# Tuning a minibinder against shikimate kinase

The target is shikimate kinase from Parabacteroides distasonis, an enzyme of the pathway that leads to the aromatic amino acids.

Target sequence: MKRVFLVGYMGAGKTTVGKELAKLAGLSFIDLDYYIEGRYHKAVSQIFAERGEEAFREIERNMLHEVAEFEDVLISTGGGAPCFFDNMEFMNASGTTVYLKVSVEELAKRLELCKHTRPVLKGRSGEELRAFIAESLEKRNPFYTKASITFDAEKMLTESDVHDISNALMKIL

The starting design is a helical minibinder of 73 residues: QSKLEKLFREAFEDFKKDKDFDKDDAKEFLEFFIDNFGGEFESEEERRDFQELIADFTRFVKKGGFDDFFKFQ

Structure prediction before any mutation:
């Protein structure tokens, strides 16, 4: 019986690596945000808008506990989920946690090139984005570094890189 | 105002002007800000103000989105 939790900042490759790793390891892949949306029949943004942050984080915690009861799963968490309540402690007690670590510079580069964030960041200097990510990571690092495994996910430019990272992770799980 | 709130407000104004704006892009953008939403507010009122800002944009996207948006311009 195996449970793997992926934590890390948006753009670290949790979904991409998570899907490939789950396939290689024979695990079922679960995206926690997608799971929440399925249970509530609403987008995460709508749940947040209607109920507020505190209620959303309680829902997120409850759904994390729910998916952790499944066997042979790989669970990709949102970047904020590890930072609330005792979620990191819970995940560490329930399975193996993996922090996909990527530098501020690489995260900023990936987010600038990412289709879904590019319109938002148009007209901003890369310096502003880097400063924002650096500040956000500084606050989140105490939580992410509680993971059982910290894995260098810096080089993820190609599908071959994703496969290489996933194979390397599978060998140490 | 937090840096996250300033970033969101500027992006929201840009999205209101961008007629090629994809509904899926808006959803993923909102998830970025919710993902980064933290307790870095000086007051509960500041937190509530930012939450209402996210809610306004979410309702804008949800209400049939871009066709209705262009009709309200």

The site on the target includes a loop at Gly78 to Gly80, nonpolar residues such as Met10, Val44, Phe48 and Phe132, and charged ones such as Glu37, Arg124, Glu128 and Arg140. All structures and binding outcomes here come from computation rather than experiment.

Each step mutates the incumbent, the best binder so far, and is compared with it. Target residues are labelled as such, and all others are the binder's.

## Step 1

What follows from glutamine in place of Leu30, asparagine in place of Glu40 and lysine in place of Ala55?

Predicted affinity is lower, so the starting design stays. Leu30 lay against target Ser45, Ala55 against target Ala49, and Glu40 paired with target Lys139. The mutant cannot be placed reliably, and no single mutation can be blamed.

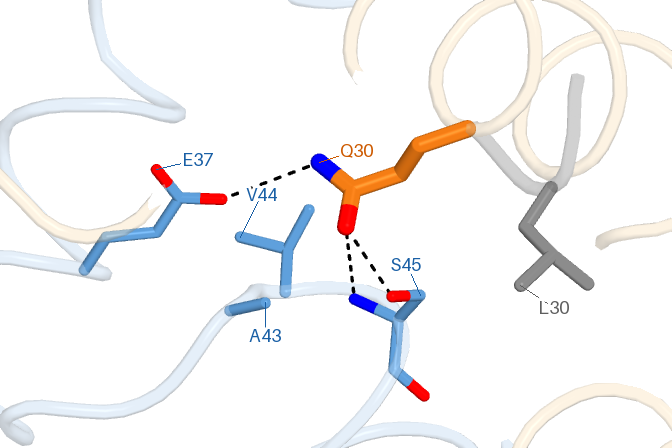
Glutamine in place of Leu30 near target Glu37, Val44 and Ser45, with the old side chain gray, the new one orange and target residues blue. Throughout, dashed lines are the polar contacts of just the one model drawn; some don't hold up in repeat predictions, and the text doesn't count them.

## Step 2

How does tryptophan in place of Ile34 fare?

It is expected to reduce affinity and is dropped. Ile34, on helix 2, nestles among target Val44, Ser45, Phe48 and Phe56. Tryptophan is probably too bulky for that space, though there is no dependable model of the mutant complex.

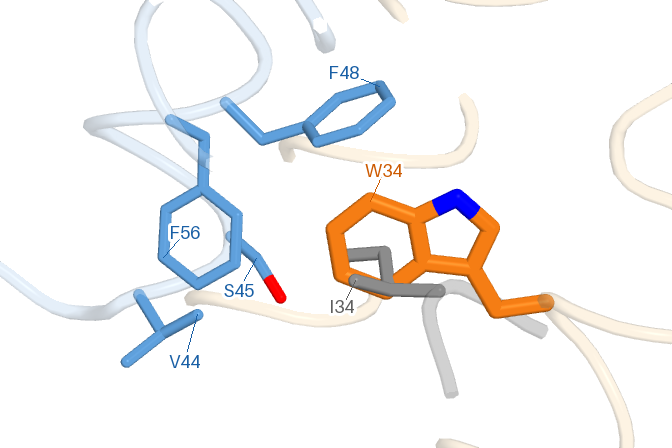
Tryptophan in place of Ile34, among target Val44, Ser45, Phe48 and Phe56.

## Step 3

What does glutamate in place of both Asp14 and Lys17 do?

Predicted affinity is about the same, and the incumbent stays. On helix 1, Asp14 only grazed target Lys122, while the longer Glu14 rests on target Pro119. Position 17 has no steady partner before or after.

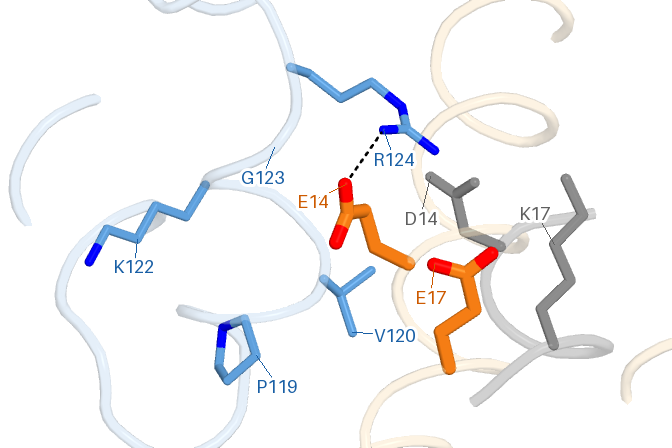
Glutamate in place of Asp14 and Lys17, near target Pro119, Lys122 and Arg124.

## Step 4

What about arginine in place of Lys3, glutamate in place of Asp14 and leucine in place of Glu40?

The design is about as likely to bind, by the model, and is not kept. Arg3 preserves the salt bridge to target Glu135, and Glu14 leans on target Lys122. Leu40 still touches target Lys139 but cannot pair with its charge. Salt bridges come and go elsewhere, so gains and losses may cancel.

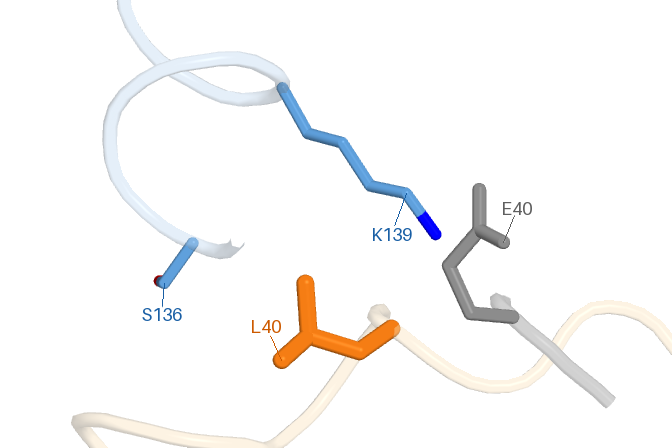
Leucine in place of Glu40, beside target Ser136 and Lys139.

## Step 5

What comes of glutamate in place of Asp14, leucine in place of Asn36 and lysine in place of Arg47?

Predicted affinity is higher, and this becomes the incumbent. On helix 2, Asn36 hydrogen-bonded to target Tyr9 and Ser136. Leucine gives up those bonds, keeps target Phe132 and adds target Met10, both suitably nonpolar partners. Glu14 meets target Pro119 and Lys122, while Lys47 loses arginine's salt bridge to target Glu53. Leu36 is a plausible contributor, but its effect is not isolated.

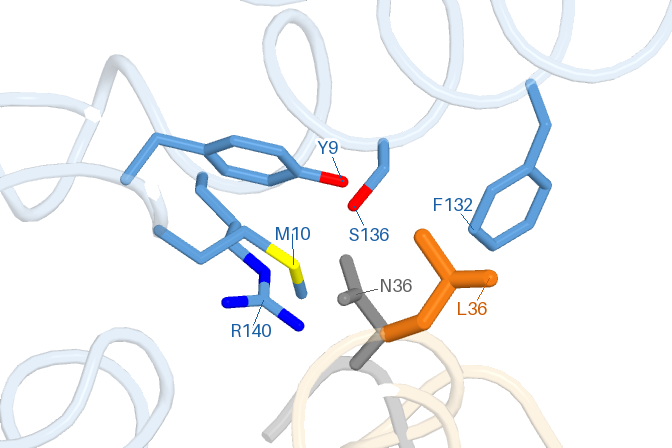
Leucine in place of Asn36, among target Tyr9, Met10, Phe132 and Ser136.

## Step 6

How does the binder respond to isoleucine in place of Glu14, tyrosine in place of Phe21 and histidine in place of Phe70?

Expected affinity hardly moves, and the incumbent holds. Ile14 keeps target Pro119 but leaves target Lys122. In a loop, Tyr21 covers target Lys115 and Pro119 as phenylalanine did. His70, on helix 4, loses an apparently dispensable contact with target Gln46.

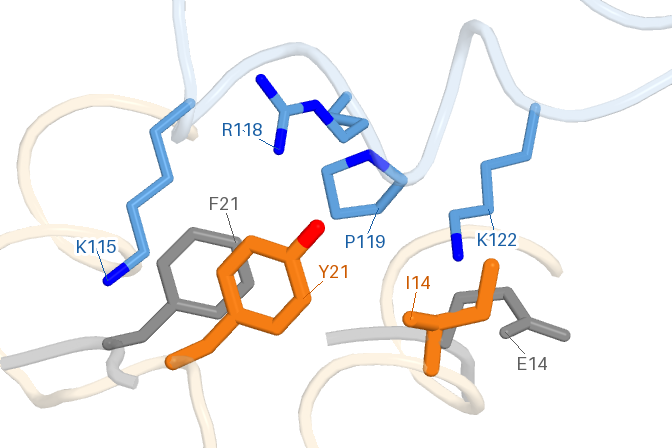
Tyrosine in place of Phe21 and isoleucine in place of Glu14, near target Lys115, Pro119 and Lys122.

## Step 7

What is the effect of arginine in place of Gln51?

Predicted affinity is essentially unchanged, so Gln51 stays. This helix 3 position shifts its hydrogen bond from the backbone of target Ala49 to that of target Glu50, remaining against target Gly52. One donor seems to substitute for another.

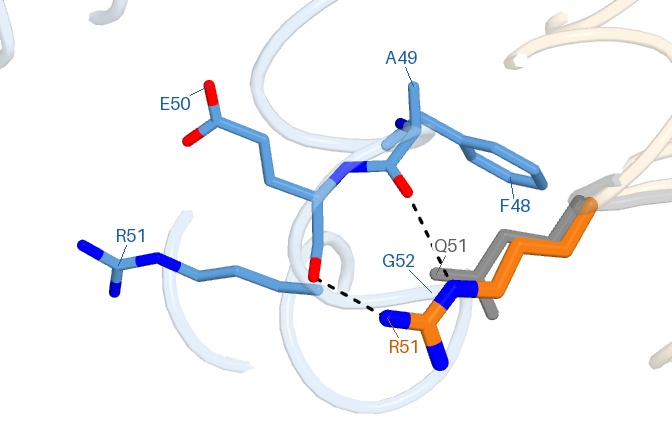
Arginine in place of Gln51, beside target Ala49, Glu50, Arg51 and Gly52.

## Step 8

What happens with methionine in place of Leu4, phenylalanine in place of Leu7 and isoleucine in place of Asp35?

The design is far less likely to bind, by the model, and is discarded. Asp35, on helix 2, hydrogen-bonded to the backbone of target Gly79 and Gly80 and paired with target Arg140. An isoleucine side chain can do neither, making it the main suspect. However, Leu4 and Leu7 touched target Phe132 and Val120 respectively, and the mutant's position is too uncertain to inspect.

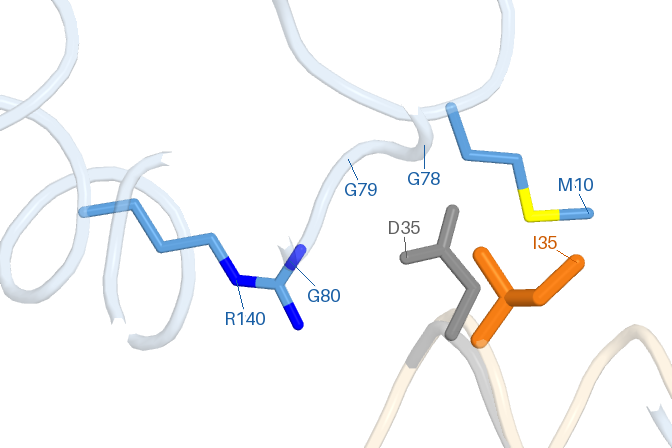
Isoleucine in place of Asp35, near target Met10, Gly79, Gly80 and Arg140.

## Step 9

How do leucine in place of Phe32 and glutamate in place of Gln51 fare?

Together they are expected to reduce affinity, and neither is kept. The Phe32 ring, on helix 2, spanned target Met10, Leu111, His116, Thr117 and Val120. Leucine may underfill that space, and glutamate cannot donate glutamine's hydrogen bond to the backbone of target Ala49. No trustworthy complex emerges to settle the cause.

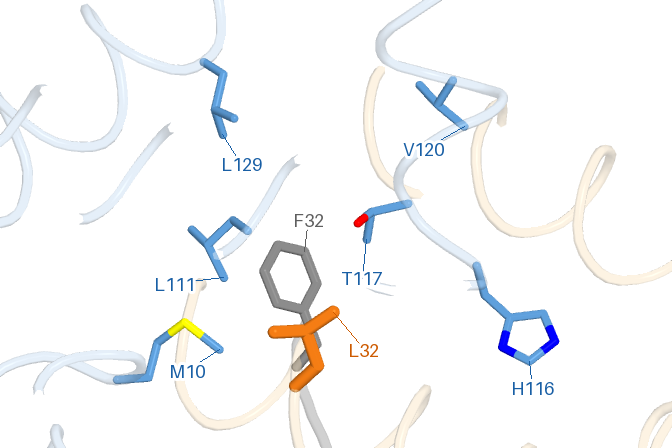
Leucine in place of Phe32, among target Met10, Leu111, His116, Thr117 and Val120.

## Step 10

What does leucine in place of both Glu40 and Phe70 bring?

Little changes in predicted affinity, and the incumbent remains. Loop residue 40 trades its side-chain bonds to target Ser136 and Lys139 for packing against both and a backbone hydrogen bond to that lysine, perhaps an even exchange. Leu70 loses touch with target Gln46.

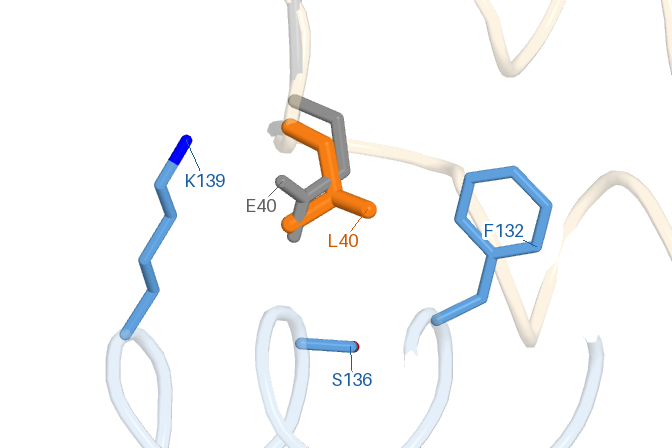
Leucine in place of Glu40, near target Phe132, Ser136 and Lys139.

## Step 11

What results from arginine in place of both Lys3 and Lys6, with leucine in place of Glu31?

The set is expected to enhance affinity and is carried forward. Neither helix 1 lysine had a steady partner in the incumbent. Now Arg6 forms a salt bridge with target Glu128, and Arg3 brushes target Glu128 and Phe132. Leu31 removes a negative charge near target Glu37 and packs against target Val44. Added attraction and relieved repulsion may both help.

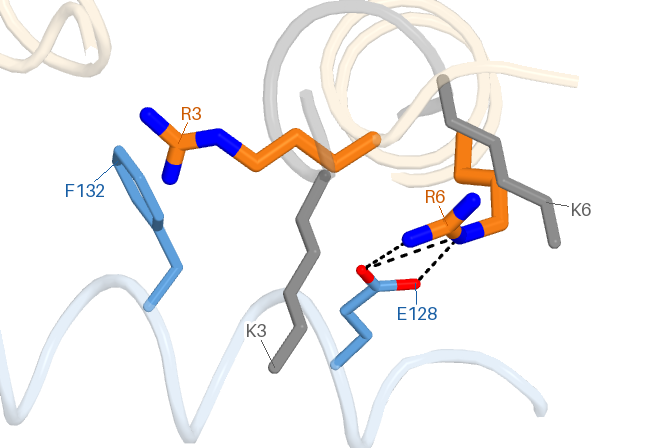
Arginine in place of Lys3 and Lys6, near target Glu128 and Phe132.

## Step 12

What about alanine in place of Leu7, histidine in place of Glu10 and arginine in place of Phe32?

Predicted affinity is much lower, so the incumbent stands. Ala7 loses leucine's packing against target Glu128 and Phe132, while His10 keeps target Ser125. Arg32 still meets target Met10 and Leu111 and adds a hydrogen bond to the latter's backbone, but puts a charge among nonpolar side chains. That and the lost packing are the likely costs.

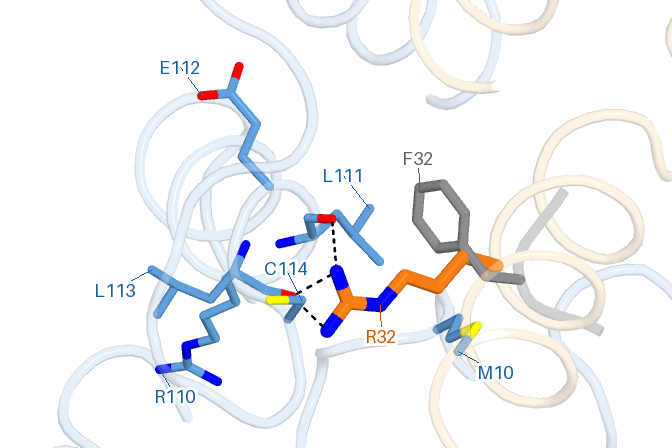
Arginine in place of Phe32, beside target Met10 and Leu111.

## Step 13

Where do leucine in place of Arg6 and aspartate in place of Glu14 lead?

Binding is much less likely, by the model, and both are rejected. Leu6 forfeits the salt bridge to target Glu128, and position 14 swaps a glancing contact with target Arg124 for one with target Lys122. Lys47 also loses a salt bridge to target Glu54. Lost charge pairs may matter, but the contacts do not fully explain so large a drop.

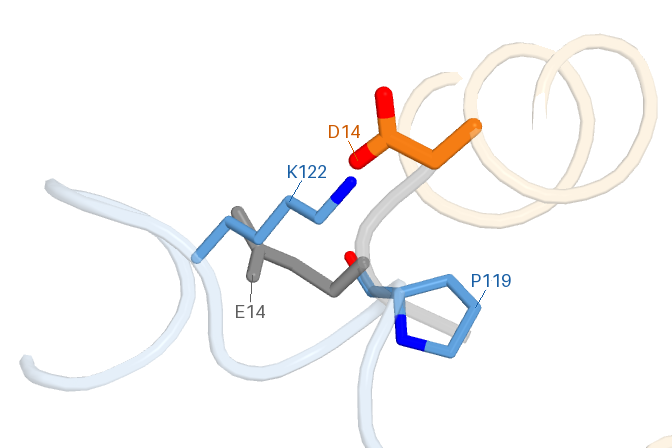
Aspartate in place of Glu14 near target Pro119 and Lys122, with the old binder laid onto the new pose.

## Step 14

What does tyrosine in place of Lys27 do?

It lowers predicted affinity, so Lys27 stays. This helix 2 lysine paired with target Glu37, whereas the uncharged ring merely skims target Ser45. The salt bridge from Asp35 to target Arg140 also disappears. Both losses probably count.

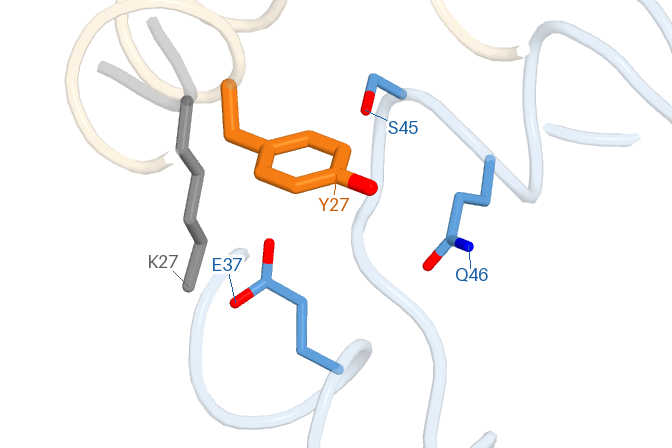
Tyrosine in place of Lys27, near target Glu37, Ser45 and Gln46.

## Step 15

What follows from leucine in place of Lys17 and alanine in place of both Lys19 and Asp35?

They are expected to reduce affinity sharply and are dropped. The model finds no convincing placement. Neither lysine had a steady target contact, so suspicion again falls on losing the Asp35 carboxylate, which engaged target Gly79, Gly80 and Arg140.

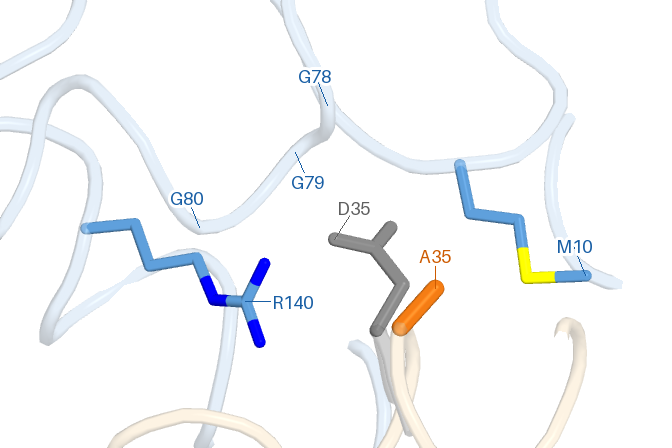
Alanine in place of Asp35, near target Met10, Gly79, Gly80 and Arg140.

## Step 16

How do alanine in place of Leu30 and leucine in place of Thr58 fare?

The design is more likely to bind, by the model, and becomes the incumbent. Ala30 nearly withdraws from target Ser45. On helix 3, Leu58 reaches target Ser45 and Gln46, where threonine had no steady contact. Position 58 may cover this patch better, though neither mutation is tested alone.

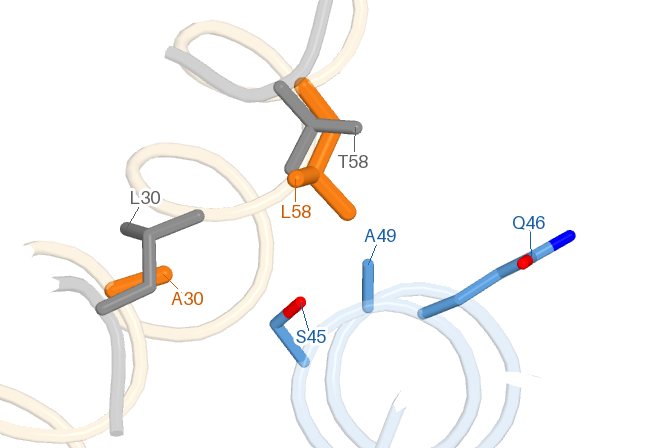
Leucine in place of Thr58 and alanine in place of Leu30, near target Ser45, Gln46 and Ala49.

## Step 17

What happens with glutamate in place of Lys17 on its own?

Predicted affinity is higher, and the mutation is kept. The lysine had no steady partner, but Glu17 forms a salt bridge with target Arg124, and Glu14 gains a hydrogen bond to that arginine's backbone. In step 3 the same mutation found no partner, so its benefit seems to depend on the surrounding design.

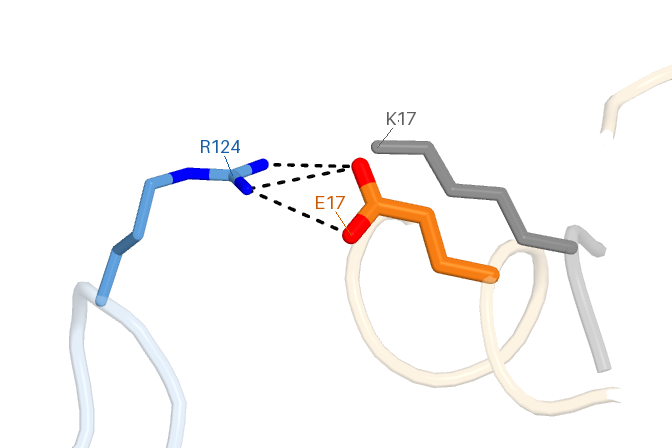
Glutamate in place of Lys17, beside target Arg124.

## Step 18

What comes of valine in place of Leu7 and leucine in place of both Glu40 and Phe50?

Predicted affinity is lower, and the incumbent holds. Val7 retains target Glu128 and Phe132, and Leu50 retains target Phe48. Leu40 packs more widely but loses the salt bridge to target Lys139. Elsewhere, Leu4 leaves target Phe132, and hydrogen bonds to target Arg57 and Arg124 vanish. Leu40 appeared in two neutral steps, so the smaller side chains at 7 and 50 may be responsible.

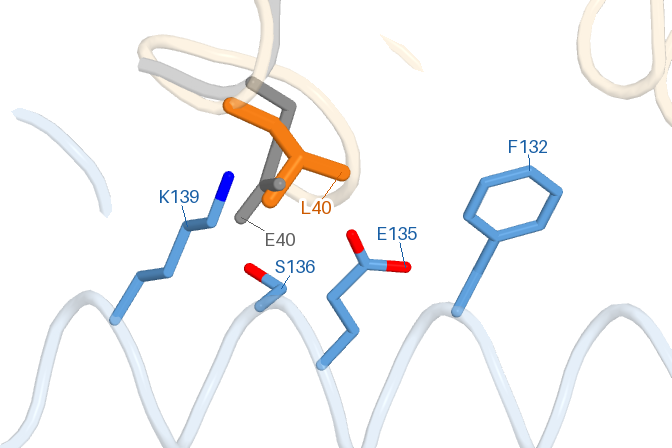
Leucine in place of Glu40, near target Phe132, Glu135, Ser136 and Lys139.

## The resulting design

The best design comes from step 17, with far higher predicted affinity than the start. Its new residues are Arg3, Arg6, Glu14, Glu17, Ala30, Leu31, Leu36, Lys47 and Leu58, and its interface is modelled with confidence.

Final sequence: QSRLERLFREAFEEFKEDKDFDKDDAKEFALFFIDLFGGEFESEEEKRDFQELIADFLRFVKKGGFDDFFKFQ

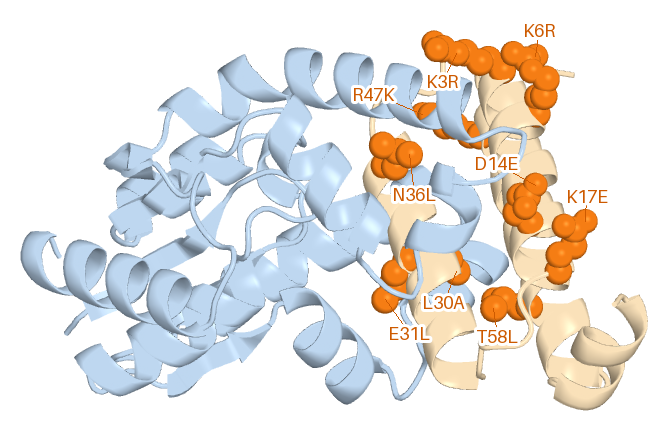
The final complex, with the target pale blue, the binder pale orange and side chains that differ from the start as orange spheres.

## What this target wants from a binder

The predictions favor an interface centered on helix 2, with Asp35 engaging target Gly79, Gly80 and Arg140. Around it they favor fitted nonpolar side chains: Phe32 and Leu36 at target Met10, Leu31 at target Val44, and Ile34 at target Phe48. Leu7 at target Phe132 and Leu58 at target Ser45 and Gln46 extend the packing.

They also favor complementary charges: Arg3 and Arg6 toward target Glu128, Lys27 toward target Glu37, and Glu14 and Glu17 toward target Arg124. Position 70 appears tolerant, and tyrosine at 21 or arginine at 51 seems to make little difference.

The predictions argue against tryptophan at 34 and tyrosine at 27, each tested alone. On evidence from combined mutations, they also disfavor removing the carboxylate at 35, replacing the ring at 32, shrinking Leu7 and losing the positive charge at 6.